# Shaping a minibinder against a PqqD family protein

A phenylalanine on a β-strand marks this site on a PqqD family protein from Sphingomonadales. The sequence, which may be one domain of the protein, is paired with a 93-residue minibinder.

Target: MKQIANDRKITKSGNHVETLVDDEIVLMHIDSGKFFSLSETSRRMWELLGEHDTLPSLVDAMAAEYEVKRGQCEAELTSVLLDLQERTLVTVS

Starting binder: QEAAEEEKRRNGIEEYTFREALKKVPKRVEFAKALIRLLEEVVKSPRFGENKEFALRIARELKEAIEGIPDPEIKEELSAEIDELIESIESSQ

Predicted complex (target, then binder):
């Protein structure tokens, strides 16, 4: 599995608009016209990206909120963040 | 590749096209409202001028899709909101 270095900045791409529908965030990517629905932990992690911009900071917040072990949280968030990067919804710099 | 797509869906992320989004409109009034809100965010976007024709196409197709909503009062309400959006888009730079 690919890793994200602890000192990289993780930011939303800015090429989208979003709104909340029920328990999901619905995103429209302006350049492509593609749509994304984020649910469950992916939705919550997306919401926290506005307050946290590094993997350790996101992991700390998510692990505390969901009362899970930090190592497990880090692995799951890394998978989600890499998915979002592949879909061009976040950038890692 | 099939495994990668399943993994992405298991992460609480669903990607879909505009056509697929329009199919949700008659079945979920709240989703129709969400699409209207997304278009309003497009109008506010710093890149709106680059995407004016895209926004107009989306708005017009959404207006057609809401005709599938069974409740005539909701249809009329949403149609009026979309008309206002189209007028706003057409009158902008």
């Amino acid at each position: 599995m690919k890793q994200i270095a602890n000192d990289r900045k993780i930011t939303k791409s800015g090429n989208h608009v979003e709104t909340l529908v029920d328990d999901e965030i619905v995103l429209m990517h302006i350049d492509s016209g593609k749509f994304f629905s984020l649910s469950e932990t992916s939705r919550r992690m997306w919401e926290l990206l506005g307050e946290h911009d590094t993997l350790p900071s996101l992991v700390d917040a998510m692990a505390a909120e969901y009362e899970v072990k930090r190592g497990q949280c880090e692995a799951e968030l890394t998978s989600v963040l890499l998915d979002l990067q592949e879909r061009t919804l976040v950038t890692v710099s | 590749q099939e495994a990668a797509e399943e993994e992405k869906r298991r992460n609480g992320i669903e990607e879909y096209t505009f056509r697929e989004a329009l199919k949700k409109v008659p079945k979920r009034v709240e989703f129709a409202k969400a699409l209207i809100r997304l278009l309003e965010e497009v109008v506010k976007s710093p890149r709106f001028g680059e995407n004016k024709e895209f926004a107009l196409r989306i708005a017009r197709e959404l207006k057609e899709a809401i005709e599938g909503i069974p409740d005539p009062e909701i249809k009329e309400e949403l149609s009026a909101e979309i008309d206002e959006l189209i007028e706003s888009i057409e009158s902008s730079q």

The binder's strand pairs with the one carrying that phenylalanine, target F35, while its helices cover the neighbouring sheet and loops. All structures, and all judgments of whether binding rises, falls or holds, are computed rather than measured. Each round makes replacements in the current lead, the best binder so far.

## Round 1: E15N and L35F

The E15N, L35F variant is predicted to bind far more weakly than the starting design. On the binder's strand, E15 forms salt bridges with target K34 and R87, while L35 in helix 3 rests on target F35. The variant has no reliable bound structure, and either lost charge or added bulk could be responsible.

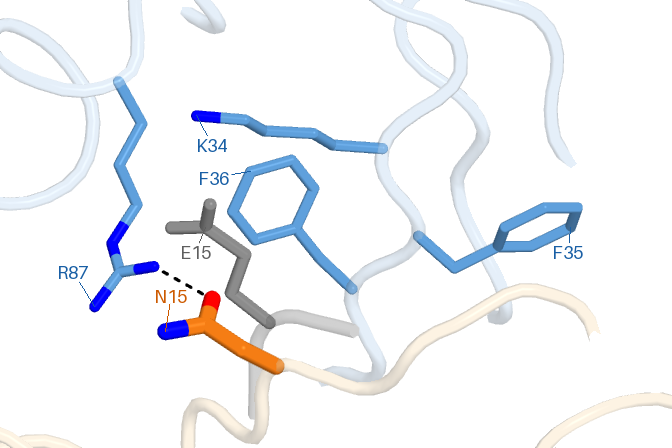
E15N beside target K34, F36 and R87, with the old side chain gray, the new one orange and target residues blue. In every panel, a dashed line is a polar contact in that particular model; the text goes by what most predictions agree on, which may be fewer bonds.

## Round 2: E15D, F31A and F54Y

Engineered into the current lead, E15D, F31A and F54Y greatly loosen predicted binding. No dependable binding geometry emerges. Aspartate keeps E15's charge with less reach, alanine removes the helix 3 ring touching target V26, and tyrosine adds a hydroxyl where helix 4 meets target M28 and G33.

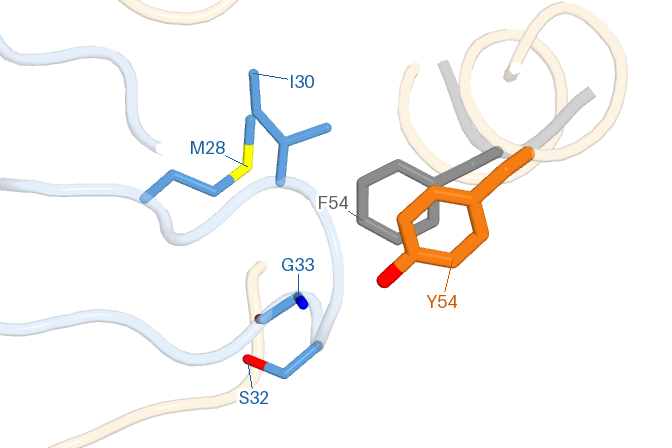
F54Y near target M28, I30 and G33, with the variant laid onto the earlier pose.

## Round 3: F18L and A21L

F18L with A21L yields a binder expected to grip about as firmly as the current lead, which stays. Both helix 2 positions still touch target F35, although binder Y16 loses side-chain contacts with target F36 and S37. A ring at position 18 appears dispensable.

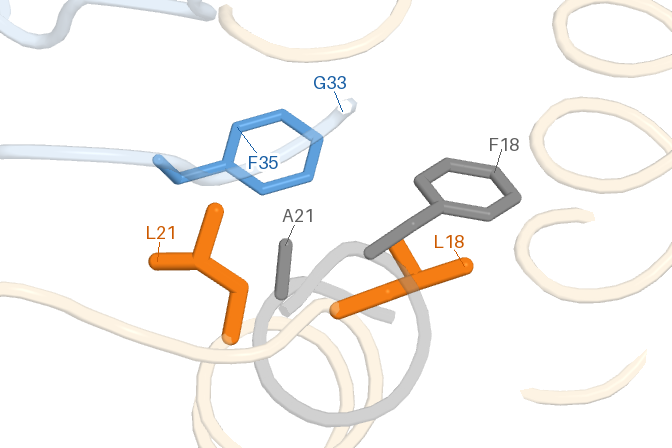
F18L and A21L beside target G33 and F35.

## Round 4: F18S and V42A

The effect of F18S and V42A on predicted binding is to improve it, and both enter the current lead. Binder S18 still touches target F35, and A42 in helix 3 still touches target V17. Smaller side chains may let the helices settle more comfortably, but the retained contacts do not explain the gain.

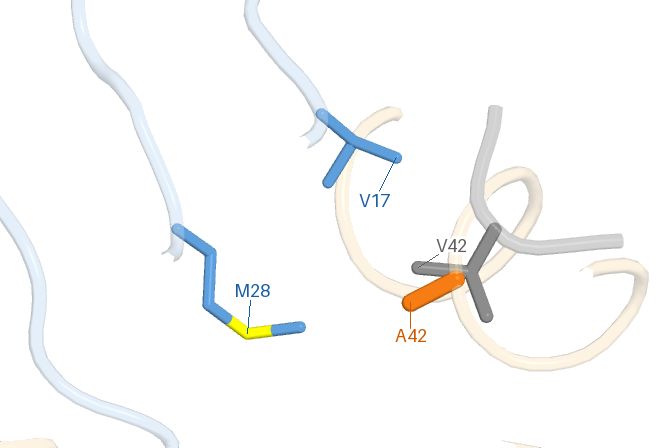
V42A beside target V17 and M28.

## Round 5: F31I and A34Q

Introducing F31I and A34Q sharply weakens predicted binding. In helix 3, F31 lies against target V26, and A34 grazes target T19 and V21. The variant cannot be placed reliably, perhaps because glutamine needs more room than this spot offers.

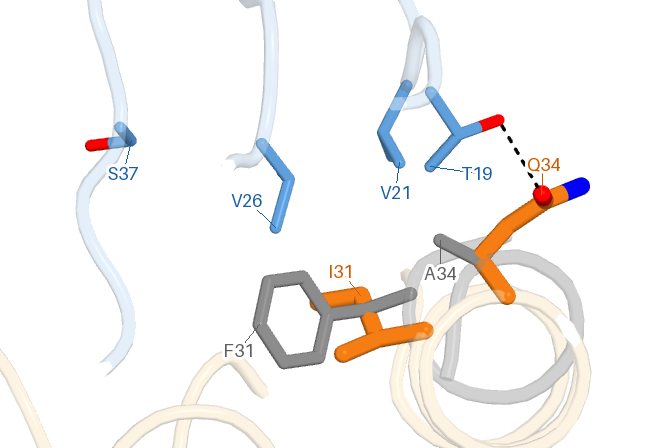
A34Q and F31I near target T19, V21 and V26.

## Round 6: E14D, E30Q and L38Y

E14D, E30Q and L38Y give a much weaker predicted grip. Binder E14 pairs through its backbone with target S37, and E30 in helix 3 only brushes target V21 and D22. Further along that helix, L38 nestles among target V17, E18, T19, V26 and F35. Tyrosine may overfill this space, though no trustworthy complex is available to show it.

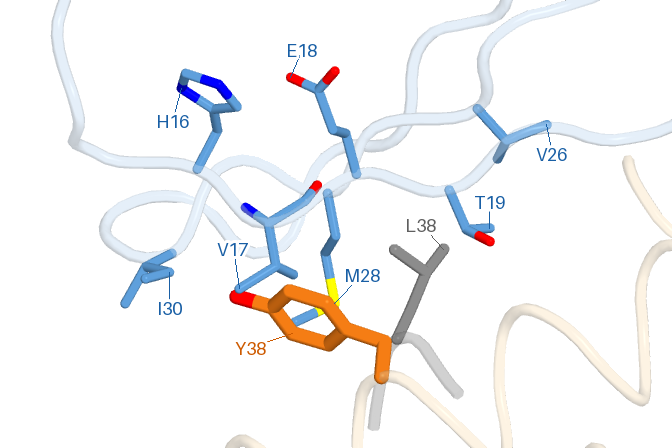
L38Y near target V17, T19 and V26, with the variant laid onto the earlier pose.

## Round 7: I13N and L38K

What I13N and L38K do to predicted binding is reduce it severely, leaving the bound arrangement uncertain. On the binder's strand, I13 contacts target L38, D83, L84 and R87. Both replacements put polar groups into largely hydrophobic packing, where shedding water is probably costly.

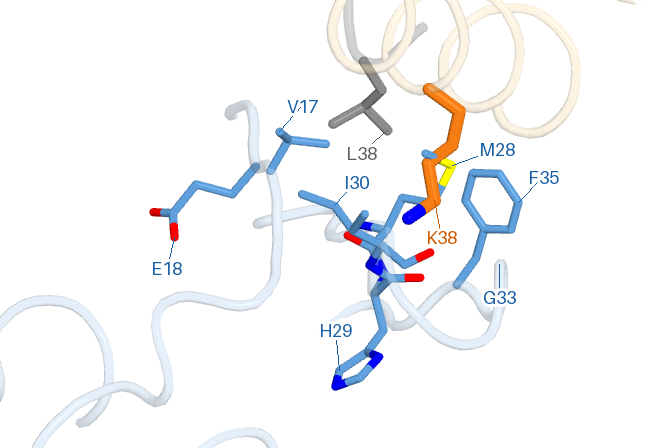
L38K near target V17, M28 and F35, with the variant laid onto the earlier pose.

## Round 8: R28F and E30Y

Built into the current lead, R28F and E30Y loosen predicted binding considerably. The binder's loop residue R28 gives up salt bridges with target D22 and E24, and its replacement lies against target V26, F35 and F36. Y30 finds no steady partner. The binder shifts and its L38 loses target T19 and F35, suggesting that the new packing displaces better contacts.

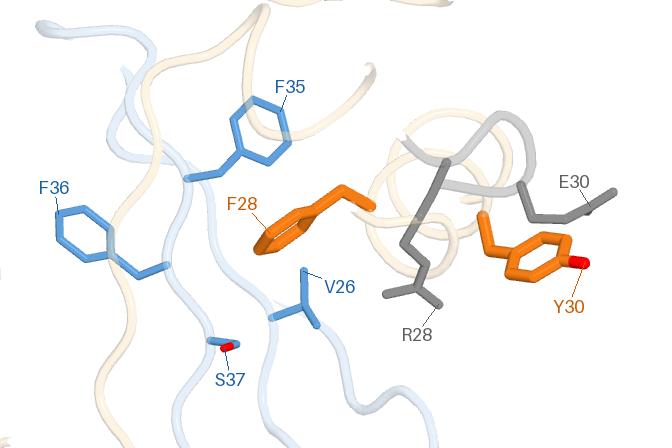
R28F and E30Y with target V26, F35 and F36, the old binder laid onto the new pose.

## Round 9: N11K and S18P

N11K with S18P yields a binder predicted to hold far less firmly. In the loop before the binder's strand, K11 keeps hydrogen bonds to target S42 and S79 and turns one with D83 into a salt bridge. P18 still touches target F35, but binder A21 no longer does. Proline may disturb helix 2, though its effect is not isolated.

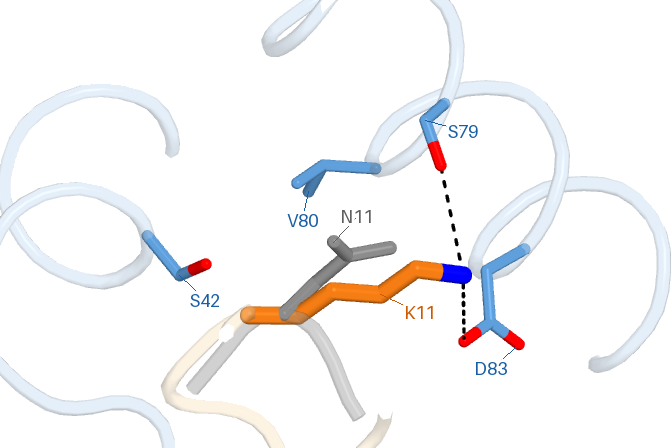
N11K among target S42, S79, V80 and D83.

## Round 10: E15Y, T17L and S45L

With E15Y, T17L and S45L, predicted binding declines. The two loop leucines turn glancing contacts into packing on target F35 and I30, respectively. However, Y15 lacks the salt bridges to target K34 and R87, the binder shifts, and its N11 leaves target S42, S79 and V80. The added hydrophobic contact apparently cannot repay these losses.

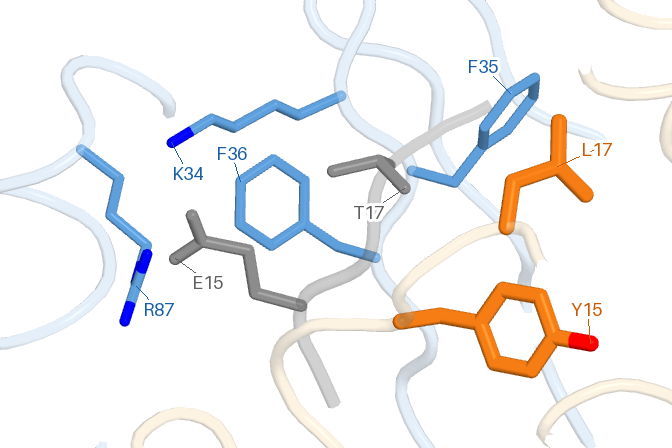
E15Y and T17L near target K34, F35 and R87.

## Round 11: E14L and F54R

Engineered into the current lead, E14L and F54R tighten predicted binding, and both are kept. L14 preserves the backbone pairing with target S37. Where F54 rested on target G33, arginine touches S32 and hydrogen-bonds to the backbone of I30 and D31. Binder N51 also gains a bond to target D31. Arginine plausibly suits this loop's carbonyls, although L14 may contribute too.

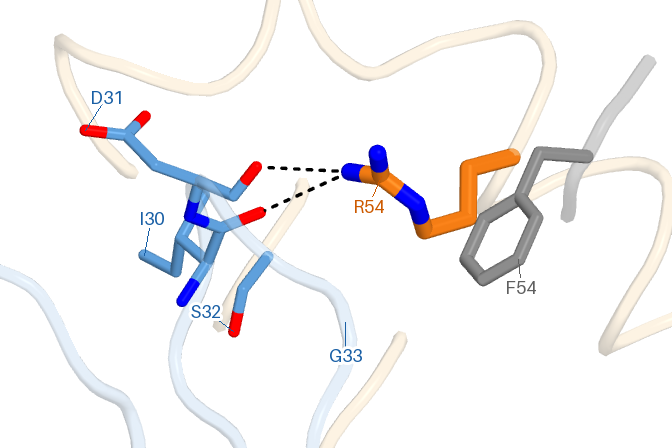
F54R beside target I30, D31, S32 and G33.

## Round 12: Y16G and A42H

Y16G and A42H produce a far looser predicted grip, with no credible bound structure. Binder Y16 pairs with the backbone of target F35 and lies across F35, F36 and S37. Glycine removes that ring and makes the strand more flexible, while histidine may crowd target V17.

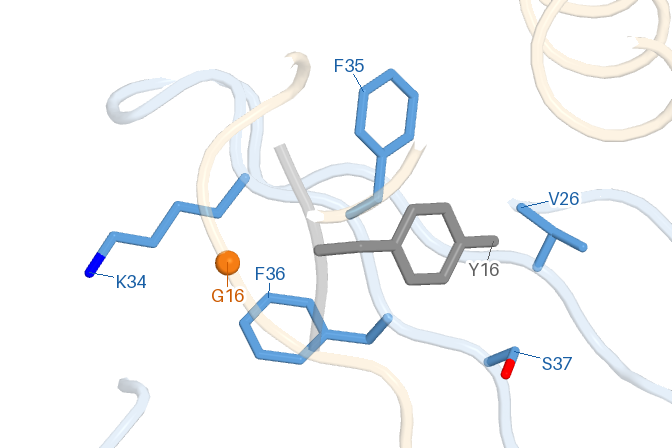
Y16G beside target F35, F36 and S37.

## Round 13: L35N, L38R and R54Q

The predicted effect of L35N, L38R and R54Q is a steep fall in binding. Both binder leucines touching target F35 become polar, and position 54 loses arginine's charge and reach. The complex is too uncertain to inspect, but losing the hydrophobic face of helix 3 is a likely cause.

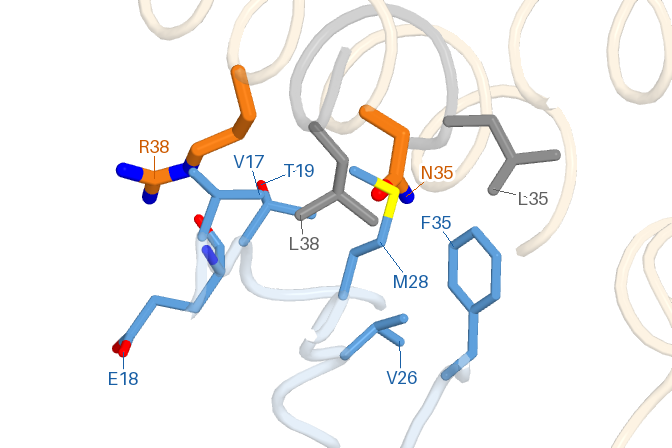
L38R and L35N near target V17, T19 and F35, with the variant laid onto the earlier pose.

## Round 14: I13L and L38Y

Placed in the current lead, I13L and L38Y greatly weaken predicted binding. L13 keeps its neighbours and adds target F36. Y38 leaves target E18 and T19 for M28, I30 and a hydrogen bond to the H29 backbone. Elsewhere, binder E15 loses target K34. The larger ring seems to fit only by rearranging the interface.

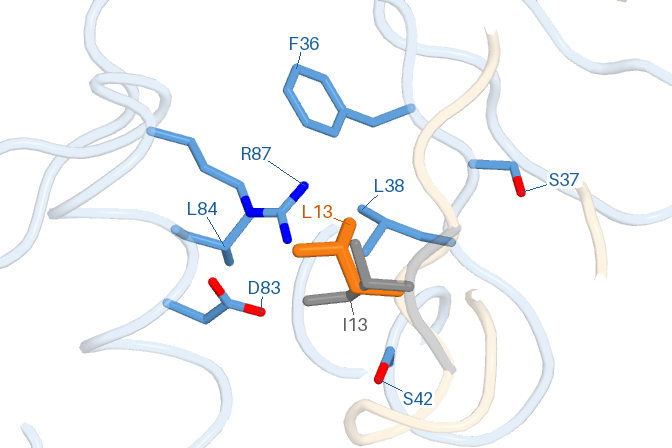
I13L among target F36, L38, D83 and L84.

## Round 15: L14A and E30L

L14A with E30L yields a binder expected to grip much less firmly. A14 retains backbone pairing with target S37, and L30, like the glutamate, scarcely reaches the target. Binder S18 and A21, however, both lose target F35. The cost may be indirect, since alanine favors strands less than leucine does.

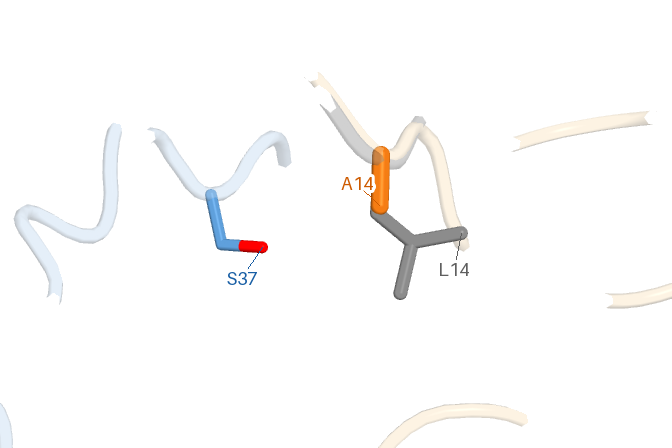
L14A beside target S37.

## Round 16: E15I and R47L

What E15I and R47L do to predicted binding is lower it drastically. I15 touches target F36 and R87 but cannot form salt bridges with K34 and R87. In a binder loop, L47 touches target N15 and I30 but forfeits arginine's bridge to D31. Every variant lacking E15 has fared worse, which implicates that glutamate without isolating it.

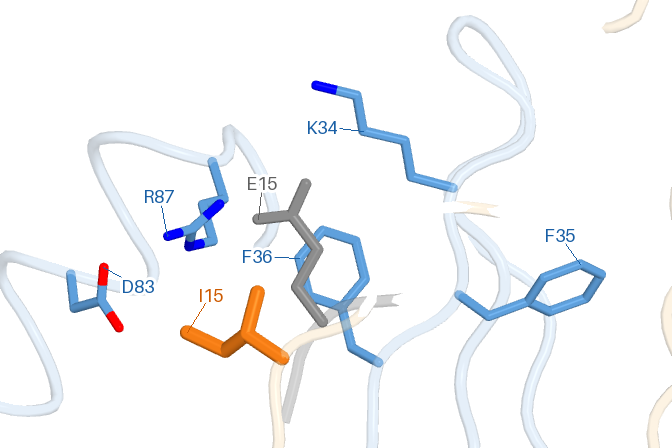
E15I near target K34, F36 and R87.

## Round 17: L35V, K44E and R54M

Adding L35V, K44E and R54M loosens predicted binding by a wide margin. Binder V35 still touches target F35, and position 44 in helix 3 has no steady partner before or after. M54 lies against target M28, I30 and G33, but arginine's backbone hydrogen bonds vanish, as does binder N51's bond to target D31. Packing seems a poor substitute here.

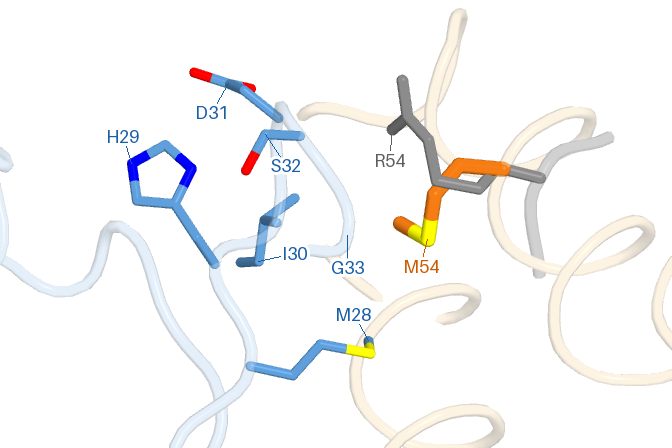
R54M near target M28, I30, D31 and G33.

## Round 18: S18A and R54L

S18A and R54L give a weaker predicted grip than the current lead. A18 only skims target F35. L54 keeps contact with target S32, but the hydrogen bonds from binder positions 51 and 54 disappear again, supporting the inference that this loop prefers polar partners.

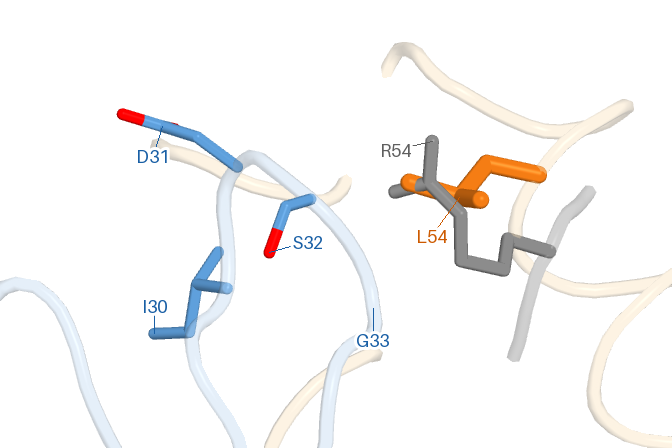
R54L beside target I30, D31 and S32.

## Round 19: F31E, E41Q and R47Y

The effect of F31E, E41Q and R47Y is to improve predicted binding, and all three are kept. Binder Q41 in helix 3 stays on target V17 and adds a hydrogen bond to the E18 backbone. Y47 trades the salt bridge with target D31 for packing across G14, N15 and I30. E31 has no steady contact, so the ring on target V26 is evidently dispensable here. The individual contributions remain unresolved.

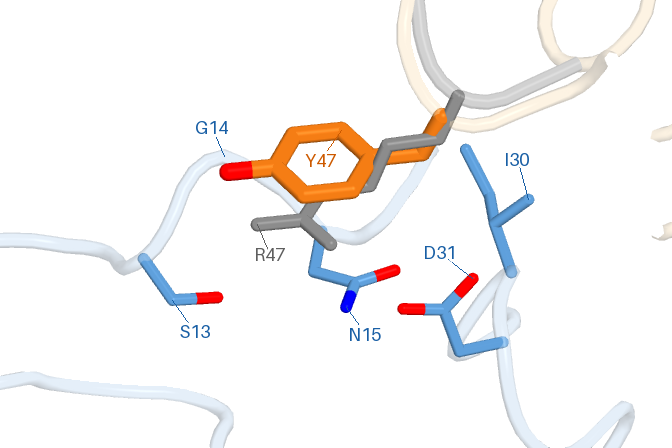
R47Y beside target G14, N15, I30 and D31.

## What this target wants from a binder

The best design comes from round 19 and carries E14L, F18S, F31E, E41Q, V42A, R47Y and F54R. Its interface is modelled with confidence, and its predicted binding far exceeds that of the start.

Final binder: QEAAEEEKRRNGILEYTSREALKKVPKRVEEAKALIRLLEQAVKSPYFGENKERALRIARELKEAIEGIPDPEIKEELSAEIDELIESIESSQ

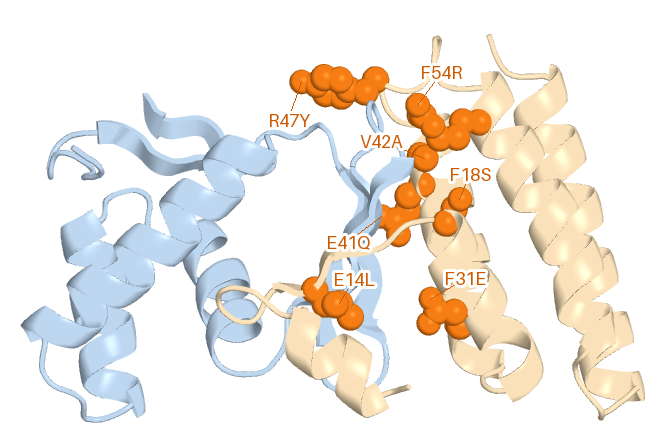
The final complex, with the target pale blue, the binder pale orange and side chains that differ from the start as orange spheres.

Because replacements always came in groups, preferences at single positions are inferences. The predictions favor a binder strand paired with target F35 through S39, carrying hydrophobic I13 against target L38 and L84, glutamate at 15 between target K34 and R87, and aromatic Y16 across target F35 to S37. They also favor leucines at binder positions 35 and 38, against target F35 and the sheet around V17, with small side chains at 18 and 42.

Around this core, the favored binder offers R28 to target D22, Q41 to the target E18 backbone, Y47 to target G14, N15 and I30, and R54 to the backbone of target I30 and D31. The predictions discourage removing E15, putting charge or a bulky ring at binder position 38, introducing glycine at 16 or proline at 18, and trading the hydrogen bonds of R54 for hydrophobic contact.